# A nanobody against a Vibrio DUF2799 protein

A histidine projects from a helix of the target, a DUF2799 domain-containing protein from Vibrio, into a cluster of aromatic, aliphatic and acidic side chains on the binder, a 118-residue nanobody. All structures and binding effects described here come from computation rather than measurement.

Target sequence: MKTLMLMSAMLLTACAHSPLPLTAESSGWEAFGKQQALDGQLKISQQSLEKRADVSVWNPDLYSAYSVGYEMGKQEYCSQSAYILGVKQERYLGICDDINIFFQQDYVSGRHSTASM

Starting binder: QVKLEESGGGLVQAGGSLRLSCAASGSTSRIFLLGWFRQAPGKEREFVADIFVSLDKTYYADSVKGRFTIYRDNYKNTVYLQMNSLKPEDTAVYYCNAEVLGRRDDYWGQGTQVTVSS

The two are predicted to dock like this:
């Protein structure tokens, strides 16, 4: 018997926040931003990043790098089929609504598709 | 930040009707989908019906199509489930559910019991 590790399962969703880069290099923050958008997550505000980032690493210019990467990932994420995203029952957080006004309704159509049954 | 309160459950004979209500309060402006799930004893919670709020477009599980109707009050954040031609297999706790844009987790009401006797 092993009550193991309910704790390890907790790491899957315990924190809505992904680990931040431990580098002061712009390329690391650009990659982080891109991956966040590719994962469908909303953009983190500058204030939130300043509070969460390692004080020895952070400077305000890194937010610009994060934002560039995030926008690249957002364009890529939002080019996928919203319908298929809905068929897969993946959660849509609204990341594409400002650039594709039809994304929501296509997603909802996929969510209620009889093909997913 | 969204609170859902169900009402209208009860005991009814097979073939009868009930109307469930769910009032949403709090930060309701970004509600995306609003509707109903149900859970019978020993079974998993299942989808019943919902509304895509932006277009007022309704969706139904196959098991309730033609018998249940979901609709909203235009002036209230209240959704209704009209249940007609009720069957014993409709016996369940009915839960109101809201999905809100930007939120990963759903909001749920406490549930209202519907019992259909033969």

Numbering runs sequentially along each chain, without an antibody scheme. At the start, the binder's CDR1 and CDR2 loops cover the target helix from Gln104 to His112, while CDR3 reaches the target's Arg111 and a loop carrying Arg91 and Leu93. Each design is made from, and compared with, the best design so far.

## The helix face around His112

L33F changes the binder's Leu33, which rests against target Val108 and His112 from CDR1. Is this design better, worse or tied?

Far worse, by prediction. No reliable bound arrangement emerges. Phenylalanine is still hydrophobic, but its rigid ring may be too large for the space against the helix.

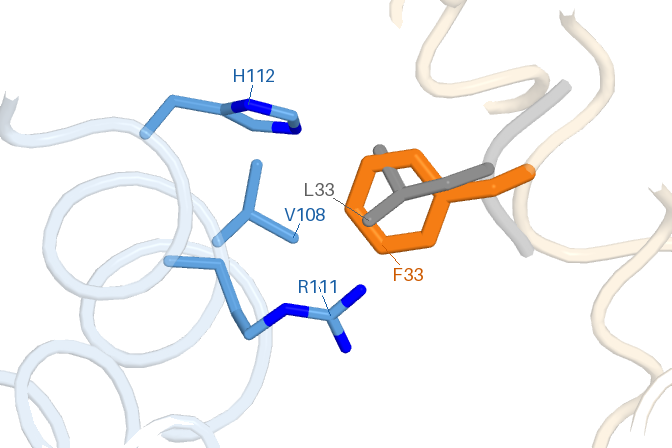
L33F is shown with the old side chain in gray, the new one in orange, and target Val108, Arg111 and His112 in blue. Each close-up shows one of several predicted models, with close polar atoms joined by dashes; the description keeps to bonds found in a majority of the models.

In CDR2, the binder's Tyr59 also lies against target Val108 and His112. Does Y59S make the nanobody bind better?

No, it is predicted to bind much worse, and its position on the target becomes uncertain. Serine keeps a hydroxyl but probably cannot replace the ring's broad contact surface.

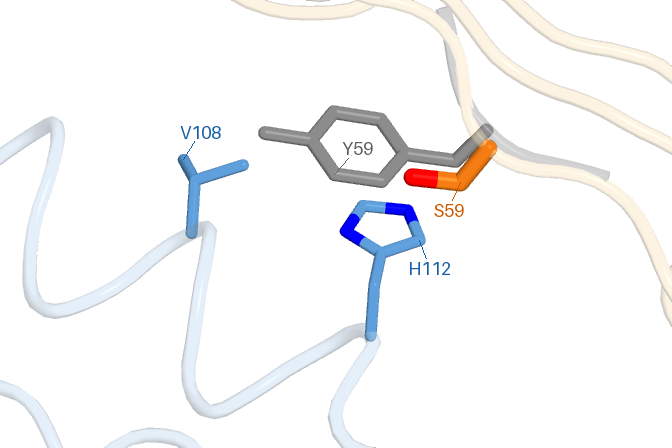
Y59S is laid onto the earlier design's pose beside target Val108 and His112.

The binder's Asp50, in CDR2, touches target His112 and hydrogen-bonds to it. Does D50T weaken or strengthen the association?

It weakens the modelled association greatly, leaving no dependable structure to inspect. Neutral, branched threonine likely lacks the reach and charge that make a carboxylate a good partner for histidine.

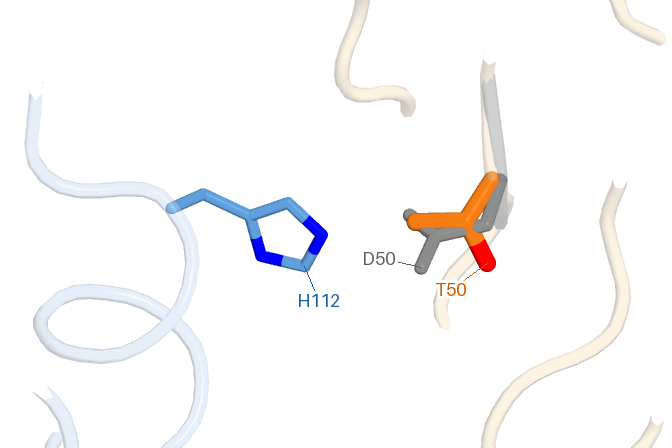
D50T is overlaid on the earlier pose with target His112.

## CDR3 at the target loop, CDR2 along the helix

The binder's Arg104, in CDR3, leans on target Leu93 and makes a backbone hydrogen bond to target Arg91. Should R104Y bind worse than the best design so far?

No, it is expected to bind better, and R104Y is carried forward. Tyrosine keeps both interactions, so the contacts alone do not explain the gain. Its ring may cover the leucine better than a flexible arginine, and it removes a positive charge near Arg91.

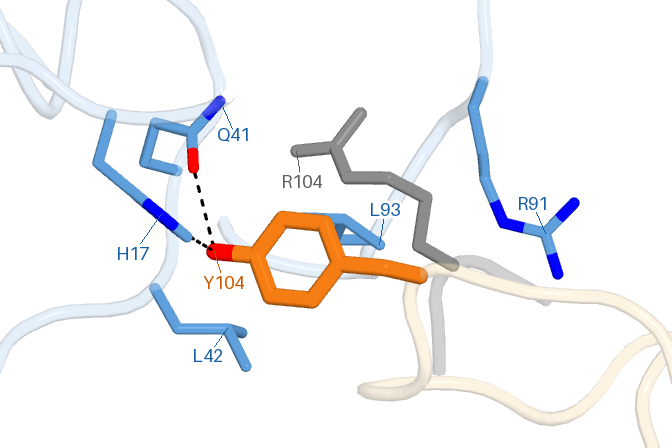
R104Y appears with target residues including Leu42, Arg91 and Leu93.

Back in CDR2, the binder's Leu55 touches target Gln105. Does L55V make the association less stable?

Yes, the computed association is far less stable, and the binder cannot be placed with confidence. Valine is shorter and branches nearer the backbone, so it may fall short of Gln105 or distort CDR2.

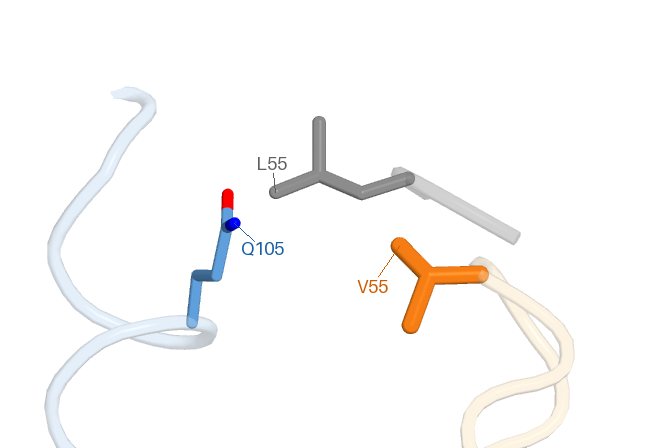
L55V is shown beside target Gln105.

Suppose Y59P replaces the binder tyrosine that covers target Val108 and His112. Is binding predicted to drop?

Yes, it is predicted to drop steeply. No convincing complex results. Proline removes both the aromatic ring and a backbone hydrogen-bond donor, so strain in the strand may add to the lost contact.

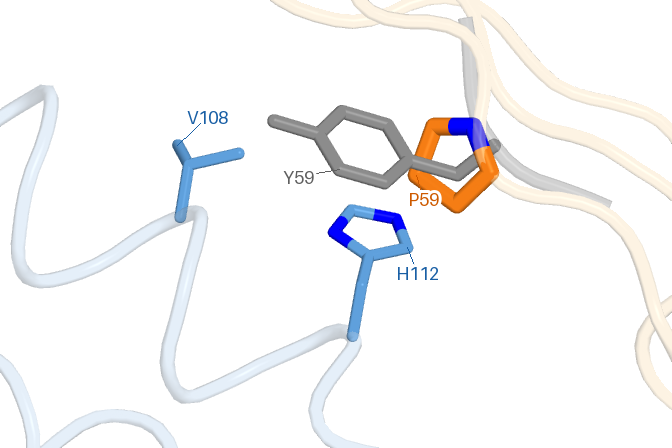
Y59P is superimposed on the earlier pose near target Val108 and His112.

Y104P changes the binder's Tyr104, which contacts target Leu93 and bonds through its backbone to target Arg91. Better, worse or a tie?

Much worse in the prediction, with no trustworthy docking. Proline restricts the backbone and could bend CDR3 away from Arg91, while offering Leu93 less surface.

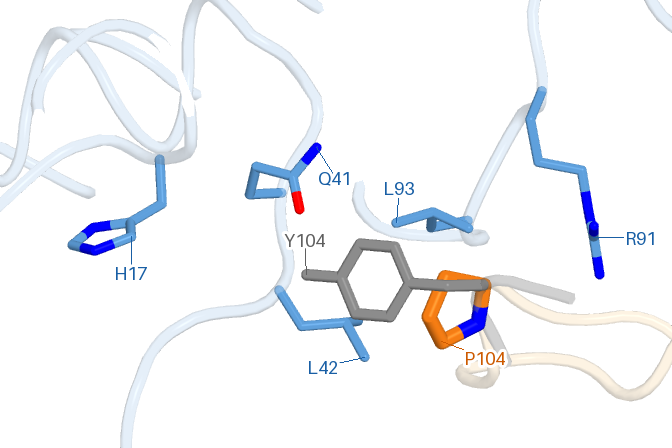
Y104P is drawn with target residues including Leu42, Arg91 and Leu93.

The binder's Phe52, in CDR2, spans target Gln104, Gln105 and Val108. Does F52Q improve binding?

No, predicted binding falls sharply, and the bound geometry is unresolved. Although glutamine could hydrogen-bond to the target's glutamines, this patch seems to prefer a flat, nonpolar ring across the helix.

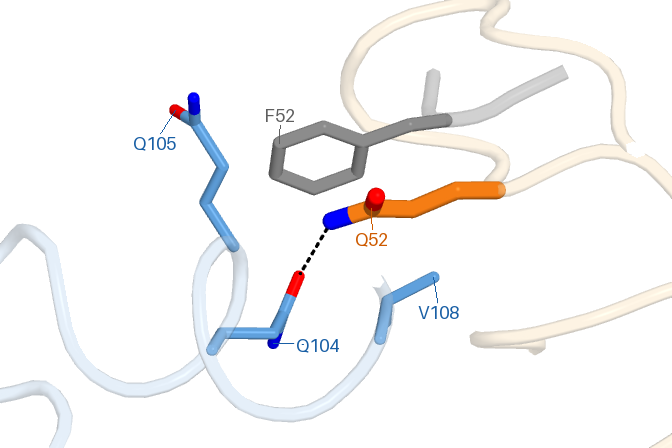
F52Q is shown with target Gln104, Gln105 and Val108.

Y104N puts a small amide in place of the binder tyrosine that meets target Leu93 and Arg91. Does it strengthen or weaken the association?

It weakens the predicted association by a wide margin. Asn104 retains the backbone bond to Arg91 but loses Leu93, and a new hydrogen bond from binder Ser54 to target Gln104 does not compensate. This suggests that reaching Leu93 matters, as arginine and tyrosine both do.

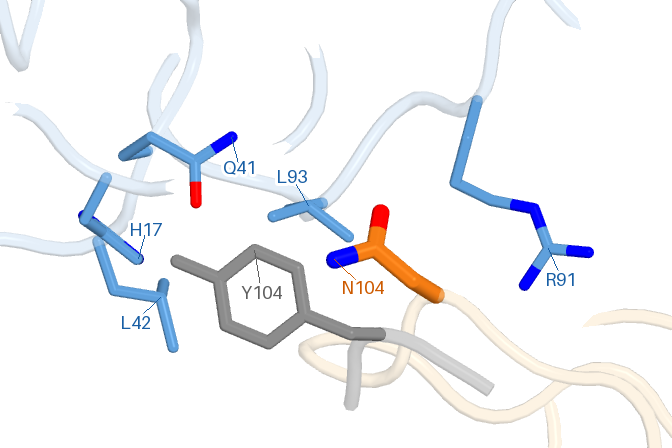
Y104N appears with target residues including Leu42, Arg91 and Leu93.

Next door in CDR3, the binder's Arg103 engages target Arg91 only through a backbone hydrogen bond. Should R103E bind worse than the best design so far?

No, it is predicted to bind better, so R103E joins R104Y. The backbone bond persists and no salt bridge appears, leaving no new contact to explain the result. Reversing the charge plausibly eases longer-range repulsion from the target's arginines.

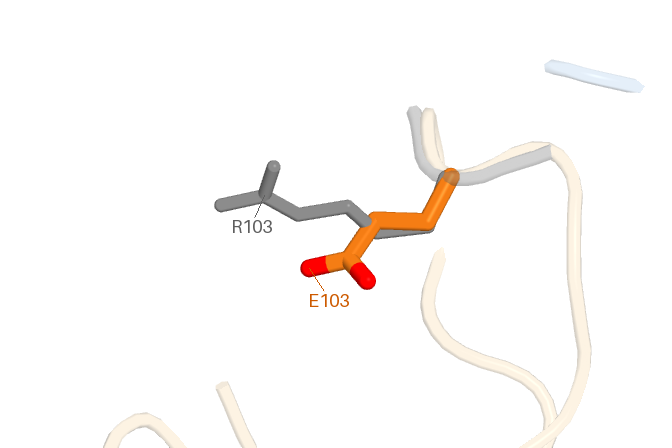
R103E is shown alone, with no target residue close enough to draw.

## The helix from Gln104 to His112

In CDR1, the binder's Phe32 nestles against target Gln104, Tyr107 and Val108. Does F32M destabilize the complex?

No, the modelled complex becomes more stable, and F32M is kept. Methionine touches the same residues. Elsewhere, binder Leu101 gains contact with target Gln104, while binder Glu99 loses its salt bridge to target Arg91. A flexible hydrophobic chain may let the neighboring loops settle more comfortably.

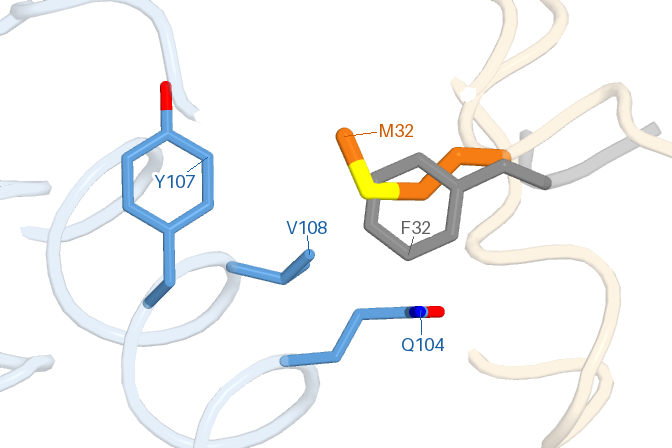
F32M is drawn with target Tyr107, Val108 and Gln104.

Assume L33S replaces the binder leucine lying against target Val108 and His112. Is binding expected to fall?

Yes, a large fall is expected, and no bound position is well supported. Small, polar serine probably leaves Val108 poorly covered.

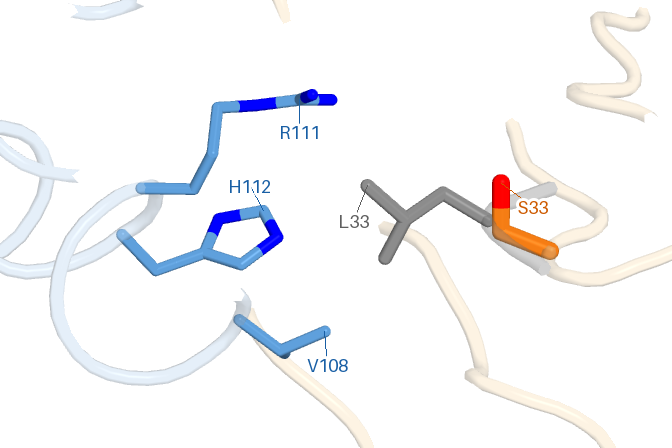
L33S is shown near target Val108, Arg111 and His112.

Y59N swaps the binder's ring over target Val108 and His112 for an amide. Does it rate as better, worse or level?

Its predicted binding is far worse. The nanobody adopts a different pose, with Asn59 touching target Ala115 instead. The tyrosine ring may therefore help hold the binder in register along the helix.

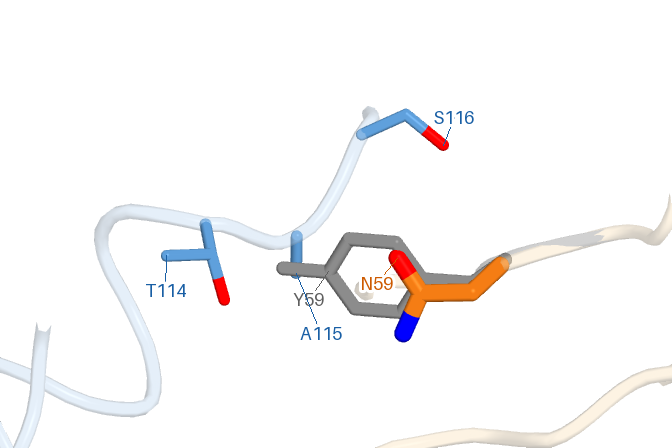
Y59N is shown with the old binder laid onto the new pose, near target Thr114, Ala115 and Ser116.

Y59T puts threonine at that same binder position, where tyrosine meets target Val108 and His112. Does binding go up?

No, computed binding is much poorer, and the placement is unreliable. Threonine's methyl group is apparently no substitute for a large aromatic face, consistent with the other replacements here.

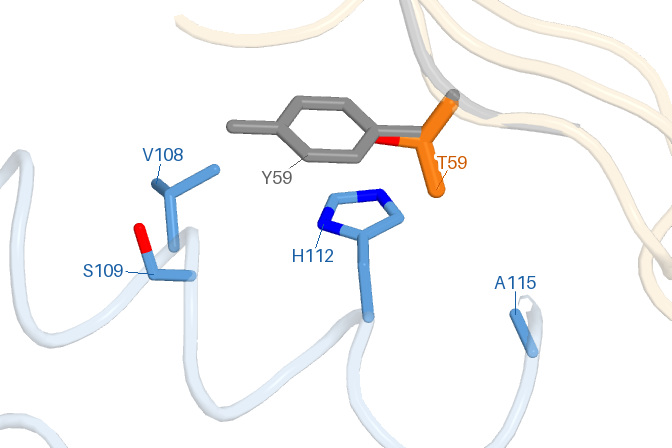
Y59T is laid onto the earlier pose beside target Val108, Ser109, His112 and Ala115.

The binder's Leu101, in CDR3, sits against target Gln104. Does L101Y loosen or tighten the association?

It loosens the predicted association greatly. Tyr101 still touches Gln104 and adds a hydrogen bond to it, and binder Glu99 regains its salt bridge to target Arg91. However, binder Met32 loses target Gln104, binder Leu33 loses target Val108, and binder Asp105 loses its backbone bond to Arg91. The larger ring seems to gain polar contacts at the expense of the surrounding fit.

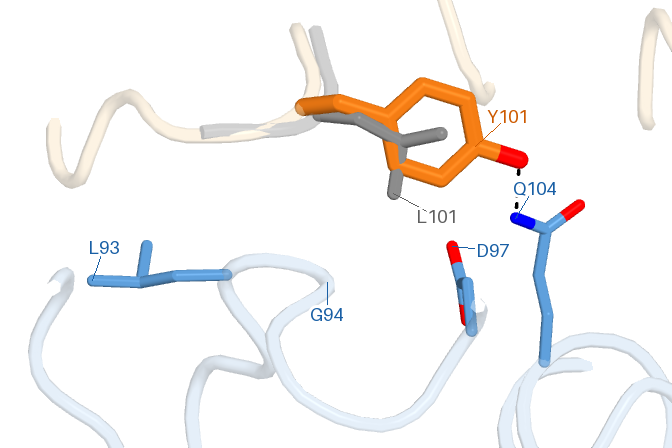
L101Y appears with target Leu93, Gly94, Asp97 and Gln104.

L33A trims the binder leucine touching target Val108 and His112 to a methyl group. Should this design bind worse than the best design so far?

Yes, it is predicted to bind far worse, with no credible complex. Alanine is nonpolar but probably too short. Together with phenylalanine and serine, it suggests that this position needs leucine's size as well as its hydrophobicity.

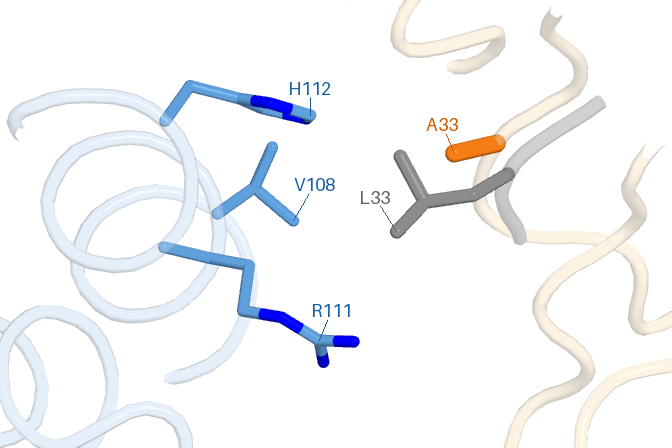
L33A is drawn beside target Val108, Arg111 and His112.

## The whole interface

The best design overall is F32M/R103E/R104Y. It is predicted to bind far better than the start, and its interface is modelled with confidence.

Final binder: QVKLEESGGGLVQAGGSLRLSCAASGSTSRIMLLGWFRQAPGKEREFVADIFVSLDKTYYADSVKGRFTIYRDNYKNTVYLQMNSLKPEDTAVYYCNAEVLGEYDDYWGQGTQVTVSS

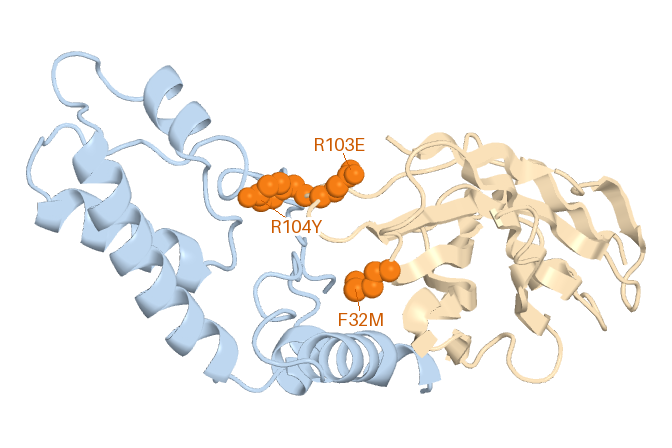
The final complex shows the target in pale blue and the binder in pale orange, with the F32M/R103E/R104Y side chains as orange spheres.

Along the target helix, the predictions favor closely fitted, largely hydrophobic binder side chains: leucine at 33 and 55, aromatic rings at 52 and 59, and methionine over phenylalanine at 32. Target His112 appears best served by binder Asp50, with Leu33, Tyr59 and the untested framework residue Phe47 around it.

At the target loop, they favor a CDR3 whose backbone bonds to target Arg91 and Leu93, with glutamate over arginine at binder position 103 and tyrosine at 104. In the final model, that tyrosine touches target Leu93 and Leu42 and hydrogen-bonds to the Leu42 backbone. Binder Glu99 and Asp106, both untested, form salt bridges with target Arg111 and Arg91, respectively.

The predictions argue against small or polar replacements for the helix-facing leucines and rings, extra bulk at binder positions 33 and 101, proline at 59 or 104, and new hydrogen bonds that cost existing packing.